Q: The target is a flavin reductase like domain-containing protein from Bacteria, and the binder is a 63-residue minibinder. Here are both sequences before any substitution.
Target sequence: MSVQPVEISKAYRLLQVGSTTMISAKYDGVENVMSAAWVGLAGERKVVAYIGTQAFTRQLVEKSGYFVVQIPVVSQMATVLYAGGRSSADAPDKNDTIPFFYQPEFDLPLVAGCAGWLVCKVMPYPDIQQQHNLFMGDIVAAWSDDRVFRNGHWIFDDAPDELRTVHYVAGGQFYAIGKGSKFDHGPGQD
Starting binder sequence: MTREELFNMYLGAIRYYVENGMKEAVRQALKLMNKRFPKEEYKSLKESDAYKEVEKLVDELLK

In silico complex, binder last:
């Protein structure tokens, strides 16, 4: 066994093995999407997302009070790259290139083809937003592609491989979620 | 990330799709890469050995 120090400036990458997401938002008819690797849970009904001051999507989130977190799949690796590499000014045709759809309850763009969508209402914590670029949101609605998420559980083994979630790890690599193992019948699996 | 690194990530995604027979994902990835990297502005990248190899693999898959 070898334990080696990791340079502090790169240590955060040890946590970048989780789900890749995209964040979308809309305000006053203007919509945008960005890729986001720094999104996590802050409880069963709360999301925390880092949205930097340089991201155009941040303005839409601040003004609307909402953001959508979507879970991309393997067939969307290039979409994730496209969303992450461009601002609105650099790619004014994102809406023509990245297909959105809408649910009737919300005027918020959802990225078509993802495995899951979380509509988050921003909780008003201006200090952490201004000082740390952190947006905490209550999950107020969610949908899934039921080929890979049913009855509150991810299920990949019976679905086409292109619907596995895609995971960006720092250094320019993507991984598809791998083959799972299921334990014996345990209570509380529903 | 540099523009060359981003270009190589698109190529990596396309190669993954070709290896797994995912034709529609290949078409979509090419569309997005070509919008991000127009040929007129990025000719040297699109003349690289890495690009040519991927282009050959795509041509074989899509015929």
How does the starting design sit on the target?

A: It lays two helices against the target. From helix 1, the binder's Leu6, Met9 and Tyr10 reach target Leu81, with Met9 also meeting Tyr168, Gly172 and Phe174. Further along, Ala13, Tyr16 and Tyr17 cover Met77 and its neighbours, and Tyr17 hydrogen-bonds to the target backbone there. Met22, in the loop, touches Glu162. From helix 2, Leu32 nestles among Ala78, Thr79, Tyr82 and Thr97, Lys35 pairs with Asp93, and Arg36 lies on Tyr82 close to the like-charged Arg86. All of this, structures and binding outcomes alike, is computed rather than measured, so take every effect on binding as a prediction.

Q: True or false: Y17F/L32R, one substitution on each helix, is predicted to cost the binder some of its binding to the target.

A: True, and the predicted loss is large, so the starting design stays the incumbent. Tyr17 begins with side-chain hydrogen bonds to the backbone of target Val74, Ser75 and Met77, and Leu32 sits among Ala78, Thr79, Tyr82 and Thr97. With both changed, the model finds no reliable placement for the binder. A likely reason is that Phe lacks the hydroxyl those hydrogen bonds need, while Arg brings charge to a largely greasy spot; the pair can't be separated.

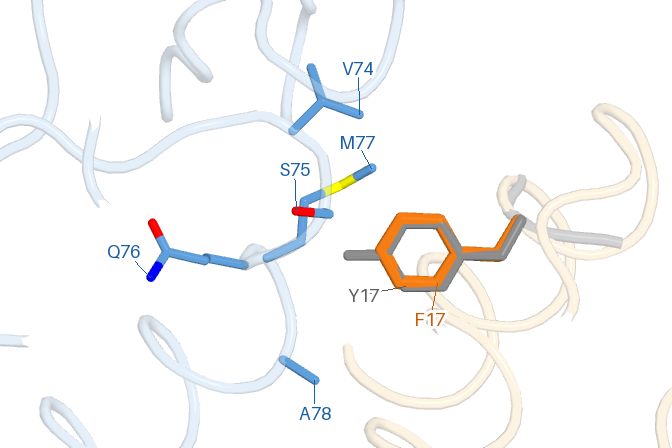
Y17F near target Val74, Ser75, Gln76, Met77 and Ala78, with the variant laid onto the earlier design's pose: old side chain gray, new one orange, target residues blue. In every panel, a dashed line is a polar contact in that particular model; the text follows the consensus of the predictions, so the two can differ.

Q: Should the A13G/Y16F variant, two changes in the middle of helix 1, be considered a predicted downgrade from the incumbent?

A: Yes, a steep downgrade by prediction, and it is set aside. Ala13 rests on target Met77, whereas Gly13 has no steady contact. Phe16 keeps Tyr16's contacts with Val74 and Met77. Elsewhere, Met9 loses Tyr168 and Tyr10 loses Ala78. Gly has no side chain to offer Met77 and tends to loosen a helix, which may contribute, but Y16F is not cleared of blame.

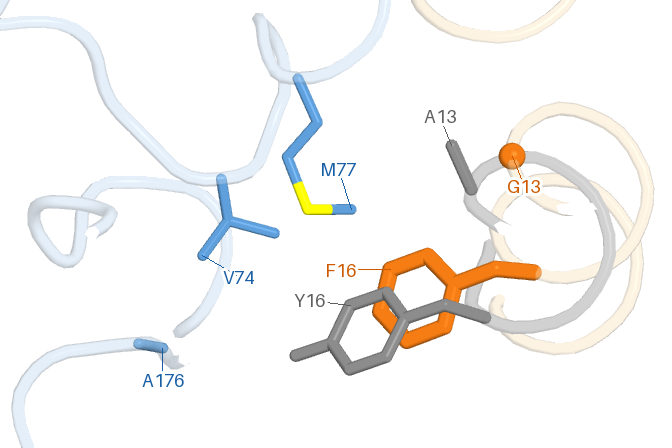
Y16F and A13G, shown with target Val74, Met77 and Ala176.

Q: Tag the M9E/R36Q variant, with one substitution on helix 1 and one on helix 2, as predicted better, worse or tie.

A: Better, by prediction, so both substitutions are carried forward in a new incumbent. Glu9 keeps the contacts with target Leu81, Tyr168 and Gly172, gives up Phe174, and adds a hydrogen bond to Tyr168. Gln36 stays on Tyr82 and hydrogen-bonds to its backbone, while Gln28 gains a hydrogen bond to Thr79. Removing Arg36 also takes a positive charge away from Arg86, which plausibly helps, though the model doesn't divide the gain between the two changes.

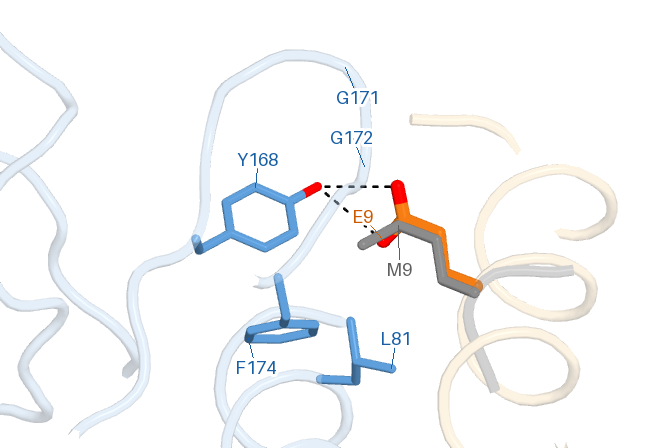
M9E beside target Leu81, Tyr168, Gly171, Gly172 and Phe174.

Q: True or false: E9F/Y17H, both on helix 1, is predicted to cost the binder some of its binding.

A: True; predicted binding is lost, and the incumbent stands. Phe9 touches target Leu81, Gly171 and Gly172 but drops Tyr168 and the hydrogen bond to it. His17 still lies against Val74, Ser75 and Met77, yet the hydrogen bonds to their backbone are gone, as is Gln28's to Thr79. The loss of polar partners on a surface that still has contact is a reasonable inference, with the blame shared between the two changes.

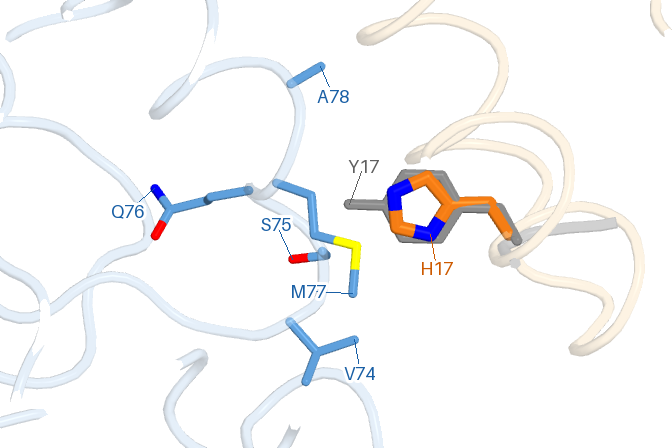
Y17H alongside target Val74, Ser75, Gln76, Met77 and Ala78.

Q: Now helix 2 alone. Is K31Q/L32W a predicted downgrade from the incumbent?

A: Yes, a downgrade in the predictions, so neither change is kept. Lys31 hydrogen-bonds to the backbone of target Asp96; Gln31 bonds to Thr97 instead. Trp32 keeps Ala78, Thr79 and Tyr82, exchanges its packing on Thr97 for Ile98, and adds a hydrogen bond to Thr97. Tyr17 shifts too, gaining a bond to the Ala78 backbone and losing its packing on Val74. The contact count alone doesn't explain the loss; Trp's greater bulk in Leu's place may disturb the fit.

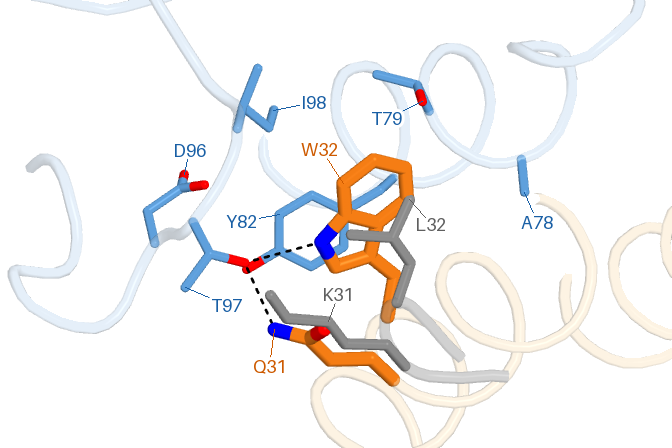
L32W and K31Q, with target Ala78, Thr79, Tyr82, Asp96, Thr97 and Ile98 drawn.

Q: Tag A25G/Q28I, both near the start of helix 2, as predicted better, worse or tie.

A: Worse, and by a wide predicted margin; the incumbent is unchanged. Residue 25 only grazes target Ser75, as Ala or as Gly. Gln28 has a hydrogen bond to Thr79, while Ile28 merely brushes Ser75 and Thr79. Lys31 and Gln36 also lose their bonds to the backbone of Asp96 and Tyr82, although Lys35 picks up Thr97. Ile can't replace the side-chain hydrogen bond, which probably hurts, but Gly25 may share the responsibility.

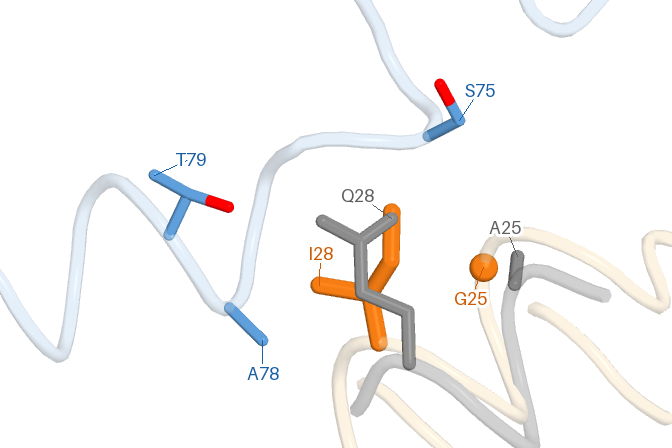
Q28I and A25G near target Ser75, Ala78 and Thr79.

Q: True or false: Q28Y/A29F, a pair of larger aromatic residues on helix 2, is predicted to cost some binding.

A: True, with a large predicted loss, and nothing is carried forward. Beforehand, Gln28 hydrogen-bonds to target Thr79 and the small Ala29 just skims Ala78. Afterwards the model can't place the binder with any confidence, so there are no new contacts to read. Two big rings where the helix runs close to the target may simply crowd it, though which one matters more is unknown.

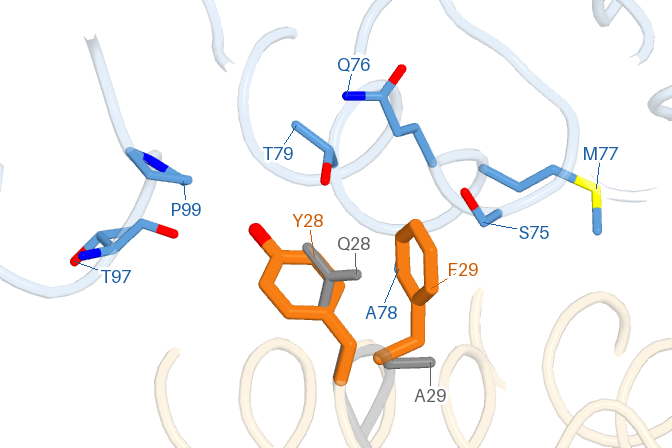
A29F and Q28Y laid onto the earlier design's pose, around target Ser75, Gln76, Met77, Ala78, Thr79, Thr97 and Pro99.

Q: Should L32A/K35L, again on helix 2, be considered a predicted downgrade?

A: Yes, a severe one in the predictions, and the incumbent holds. Leu32 touches target Ala78, Thr79, Tyr82 and Thr97; Ala32 reaches only Tyr82. Lys35 lies on Tyr82 and forms a salt bridge with Asp93, whereas Leu35 touches both residues without the charge pairing. Gln28's hydrogen bond to Thr79 disappears as well. Lost greasy surface at 32 and lost charge at 35 could each contribute.

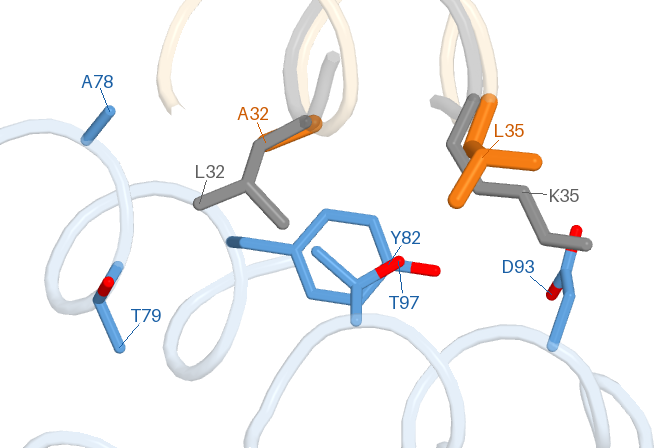
L32A and K35L, drawn with target Ala78, Thr79, Tyr82, Asp93 and Thr97.

Q: Tag Y10H/Q36S, which touches both helices where they approach target Tyr82, as predicted better, worse or tie.

A: Worse, according to the predictions, so both are dropped. Tyr10 contacts target Ala78 and Leu81 and hydrogen-bonds to the backbone of Tyr82. His10 contacts Leu81 and Tyr82 without that bond. Gln36 loses its own bond to the Tyr82 backbone on becoming Ser, which scarcely reaches Tyr82. Ala13 lets go of Met77, and Gln28 trades Thr79 for the backbone of Thr97. Both new side chains are smaller, which may leave Tyr82 less well held.

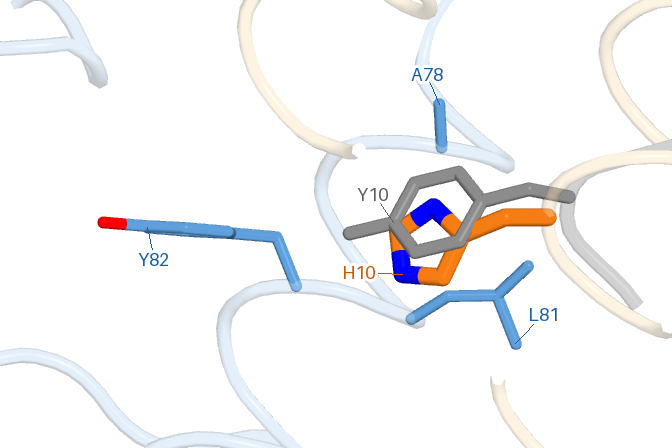
Y10H next to target Ala78, Leu81 and Tyr82.

Q: True or false: A13R/A25R, placing one Arg on each helix, is predicted to cost the binder some of its binding.

A: True, and heavily so by prediction; the incumbent remains. Ala13 rests on target Met77 and Ala25 grazes Ser75. With two Arg residues instead, no dependable placement emerges. A long, charged side chain is a poor match for the greasy surroundings of Met77, which is a fair guess at part of the problem, but the two Arg changes are never tested apart.

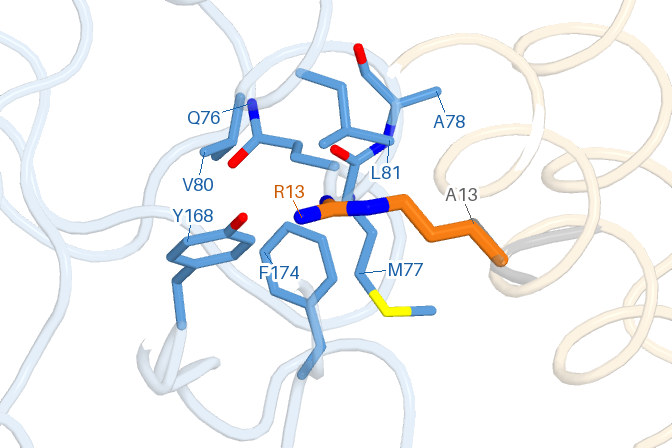
A13R laid onto the earlier design's pose, near target Gln76, Met77, Ala78, Val80, Leu81, Tyr168 and Phe174.

Q: Is Y17Q/A29Q, with a new Gln on each helix, a predicted downgrade from the incumbent?

A: Yes, a large downgrade as predicted, and it goes no further. Tyr17 supplies hydrogen bonds to the backbone of target Val74, Ser75 and Met77 along with broad contact, and Ala29 skims Ala78. The variant has no trustworthy pose. Gln is polar but has no aromatic ring, so it may not cover the same surface; the larger residue at 29 could also be at fault.

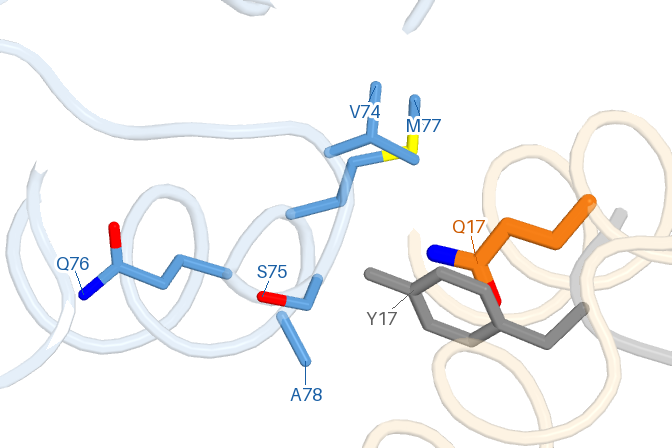
Y17Q by target Val74, Ser75, Gln76, Met77 and Ala78.

Q: Tag R3T/A13V, both on helix 1, as predicted better, worse or tie.

A: Better, on the predictions, so Thr3 and Val13 join Glu9 and Gln36 in the incumbent. Arg3 only skims target Gly85, and Thr3 has no steady contact. Val13 keeps Met77 and adds Ala78 and Phe174. Against that, Gln36 loses its hydrogen bond to the Tyr82 backbone. Val's modest extra greasy surface suits these neighbours and is the likelier source of the gain, though the pair is not split.

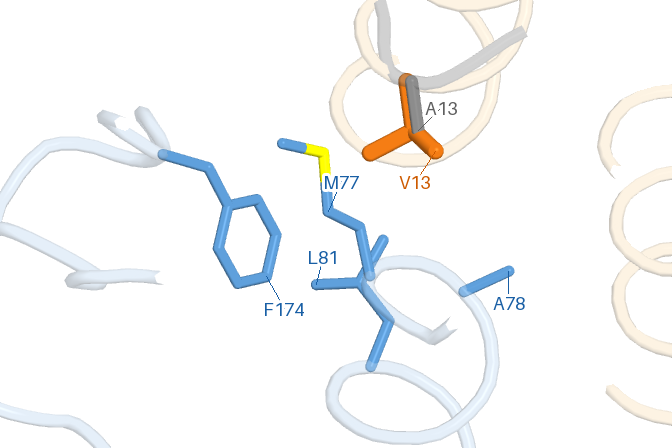
A13V facing target Met77, Ala78, Leu81 and Phe174.

Q: True or false: Y16N/K35R, one substitution per helix, is predicted to cost some binding.

A: True; the predicted binding drops, and the incumbent stays put. Tyr16 covers target Val74 and Met77, but Asn16 only just meets Met77. Arg35 looks busier than Lys35: besides Tyr82 it touches Thr97, with a hydrogen bond there and a salt bridge to Asp93. Gln28 also gains a bond to the Thr97 backbone. Those additions evidently don't rescue the design, perhaps because small, polar Asn covers too little greasy surface.

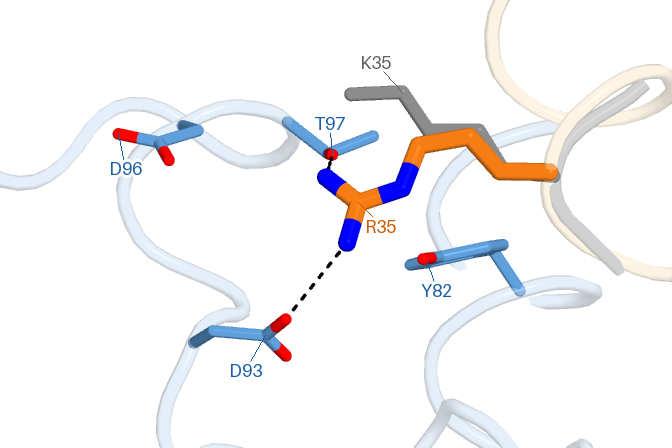
K35R among target Tyr82, Asp93, Asp96 and Thr97.

Q: Should E9M/Y10F, neighbours on helix 1, be considered a predicted downgrade from the incumbent?

A: No, essentially a lateral move by prediction, and the incumbent is kept without them. Met9 loses Glu9's hydrogen bond and contact with target Tyr168 but reaches Phe174, alongside Leu81 and Gly172. Phe10 gives up the hydrogen bond to the Tyr82 backbone and gains contact with Ala78 and Tyr82, beyond Leu81. Val13 loses Phe174 and Met22 loses Val74. Greasy contact may be making up for the lost polar bonds.

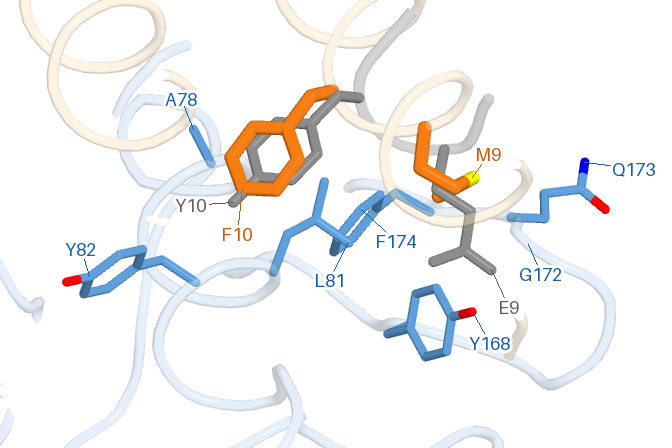
E9M and Y10F, with target Ala78, Leu81, Tyr82, Tyr168, Gly172, Gln173 and Phe174.

Q: Tag M1V/V13W, one at the chain's start and one on helix 1, as predicted better, worse or tie.

A: Worse, by a large predicted margin, so Val13 remains in the incumbent. Met1 only brushes target Tyr168, and Val1 has no steady contact. Trp13 holds Met77 and Phe174 but loses Ala78. Around it, Tyr16 and Tyr17 both come off Met77 and Met22 comes off Val74, though Lys35 gains a salt bridge with Asp93. Trp is probably too bulky here, pushing its neighbours away.

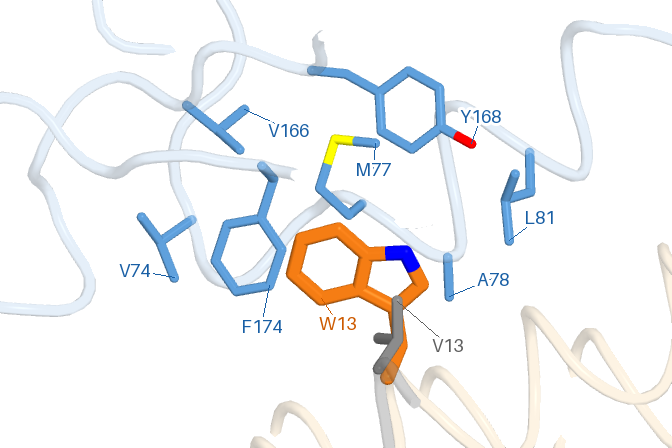
V13W close to target Val74, Met77, Ala78, Leu81, Val166, Tyr168 and Phe174.

Q: True or false: A25E/K56A, on helix 2 and the distant helix 4, is predicted to cost the binder some of its binding.

A: False; it is predicted to gain binding, so Glu25 and Ala56 enter the incumbent. Ala25 has no steady contact at this stage, whereas Glu25 rests on target Ser75. Residue 56 touches nothing on the target before or after. Met22 loses Val74 and Ser75, so the contacts explain the improvement only partly, and K56A may matter in a way they don't show.

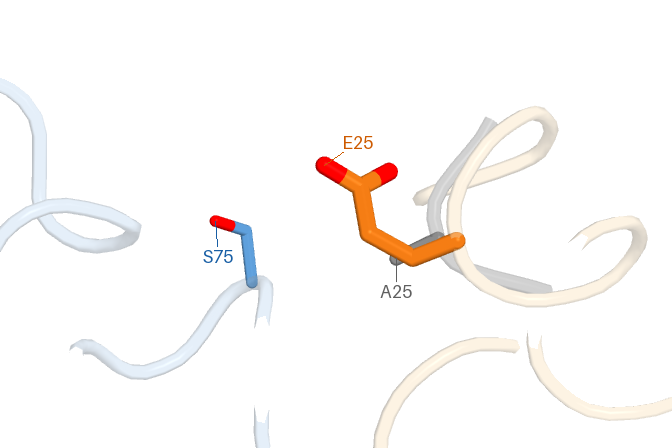
A25E and target Ser75.

Q: Is Y10K/E25Q, again one change on each helix, a predicted downgrade?

A: Yes, a drastic one in the predictions, and neither is adopted. Tyr10 touches target Leu81 and hydrogen-bonds to the Tyr82 backbone, while Glu25 rests on Ser75. The model offers no reliable pose for the variant. Lys has no ring to lay on Leu81 and adds charge, a plausible cause, though E25Q can't be ruled out.

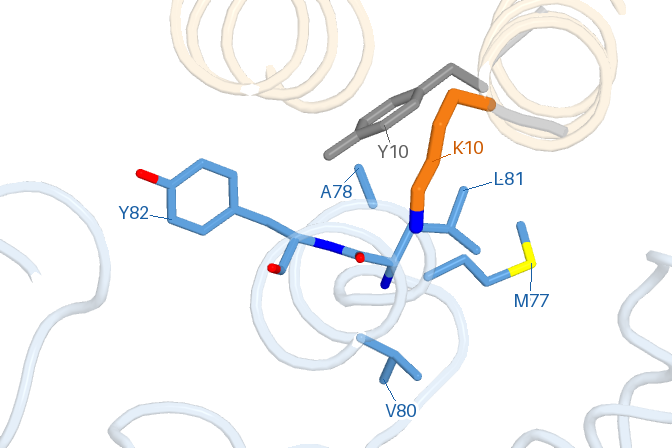
Y10K laid onto the earlier design's pose, near target Met77, Ala78, Val80, Leu81 and Tyr82.

Q: Which design is the overall best, then?

A: The incumbent carrying R3T, M9E, A13V, A25E, R36Q and K56A, which is predicted to bind far better than the starting design.
Final binder sequence: MTTEELFNEYLGVIRYYVENGMKEEVRQALKLMNKQFPKEEYKSLKESDAYKEVEALVDELLK

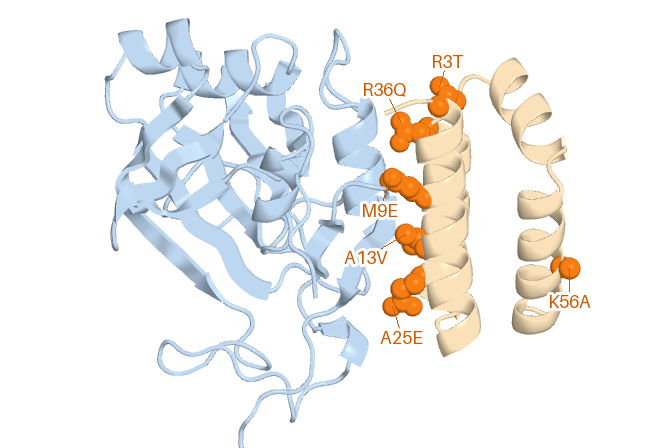
The whole final complex, target pale blue and binder pale orange, with the side chains that differ from the start as orange spheres.

Q: What does this target want from a binder?

A: The predictions favor a greasy, closely fitted helix 1 with a few well-placed polar groups. Tyr17 looks most valuable: Phe, His and Gln all appear in losing variants, which fits a need for both its ring and its hydrogen bonds to the backbone at target Val74, Ser75 and Met77. Position 13, facing Met77, Ala78 and Phe174, favors a mid-sized greasy residue such as Val; Gly, Arg and Trp all accompany large losses. Position 10 favors an aromatic ring over Leu81, since Phe is tolerated alongside E9M while His and Lys fare worse. At 16, Tyr is the safe choice.

On helix 2, Leu32 suits the pocket of Ala78, Thr79, Tyr82 and Thr97 better than Arg, Ala or Trp appear to. Keep Gln at 28 and small Ala at 29, and a long side chain at 36, preferably uncharged near Arg86. Position 9 is more open, as Glu and Met can come out level. Glu25 is favored, but only tentatively.

What to avoid is charge or excess bulk against the greasy patch, and trading away Tyr17's hydrogen bonds. Nearly all these lessons come from paired substitutions, so they are leads to test one at a time, and more contacts did not always mean better predicted binding.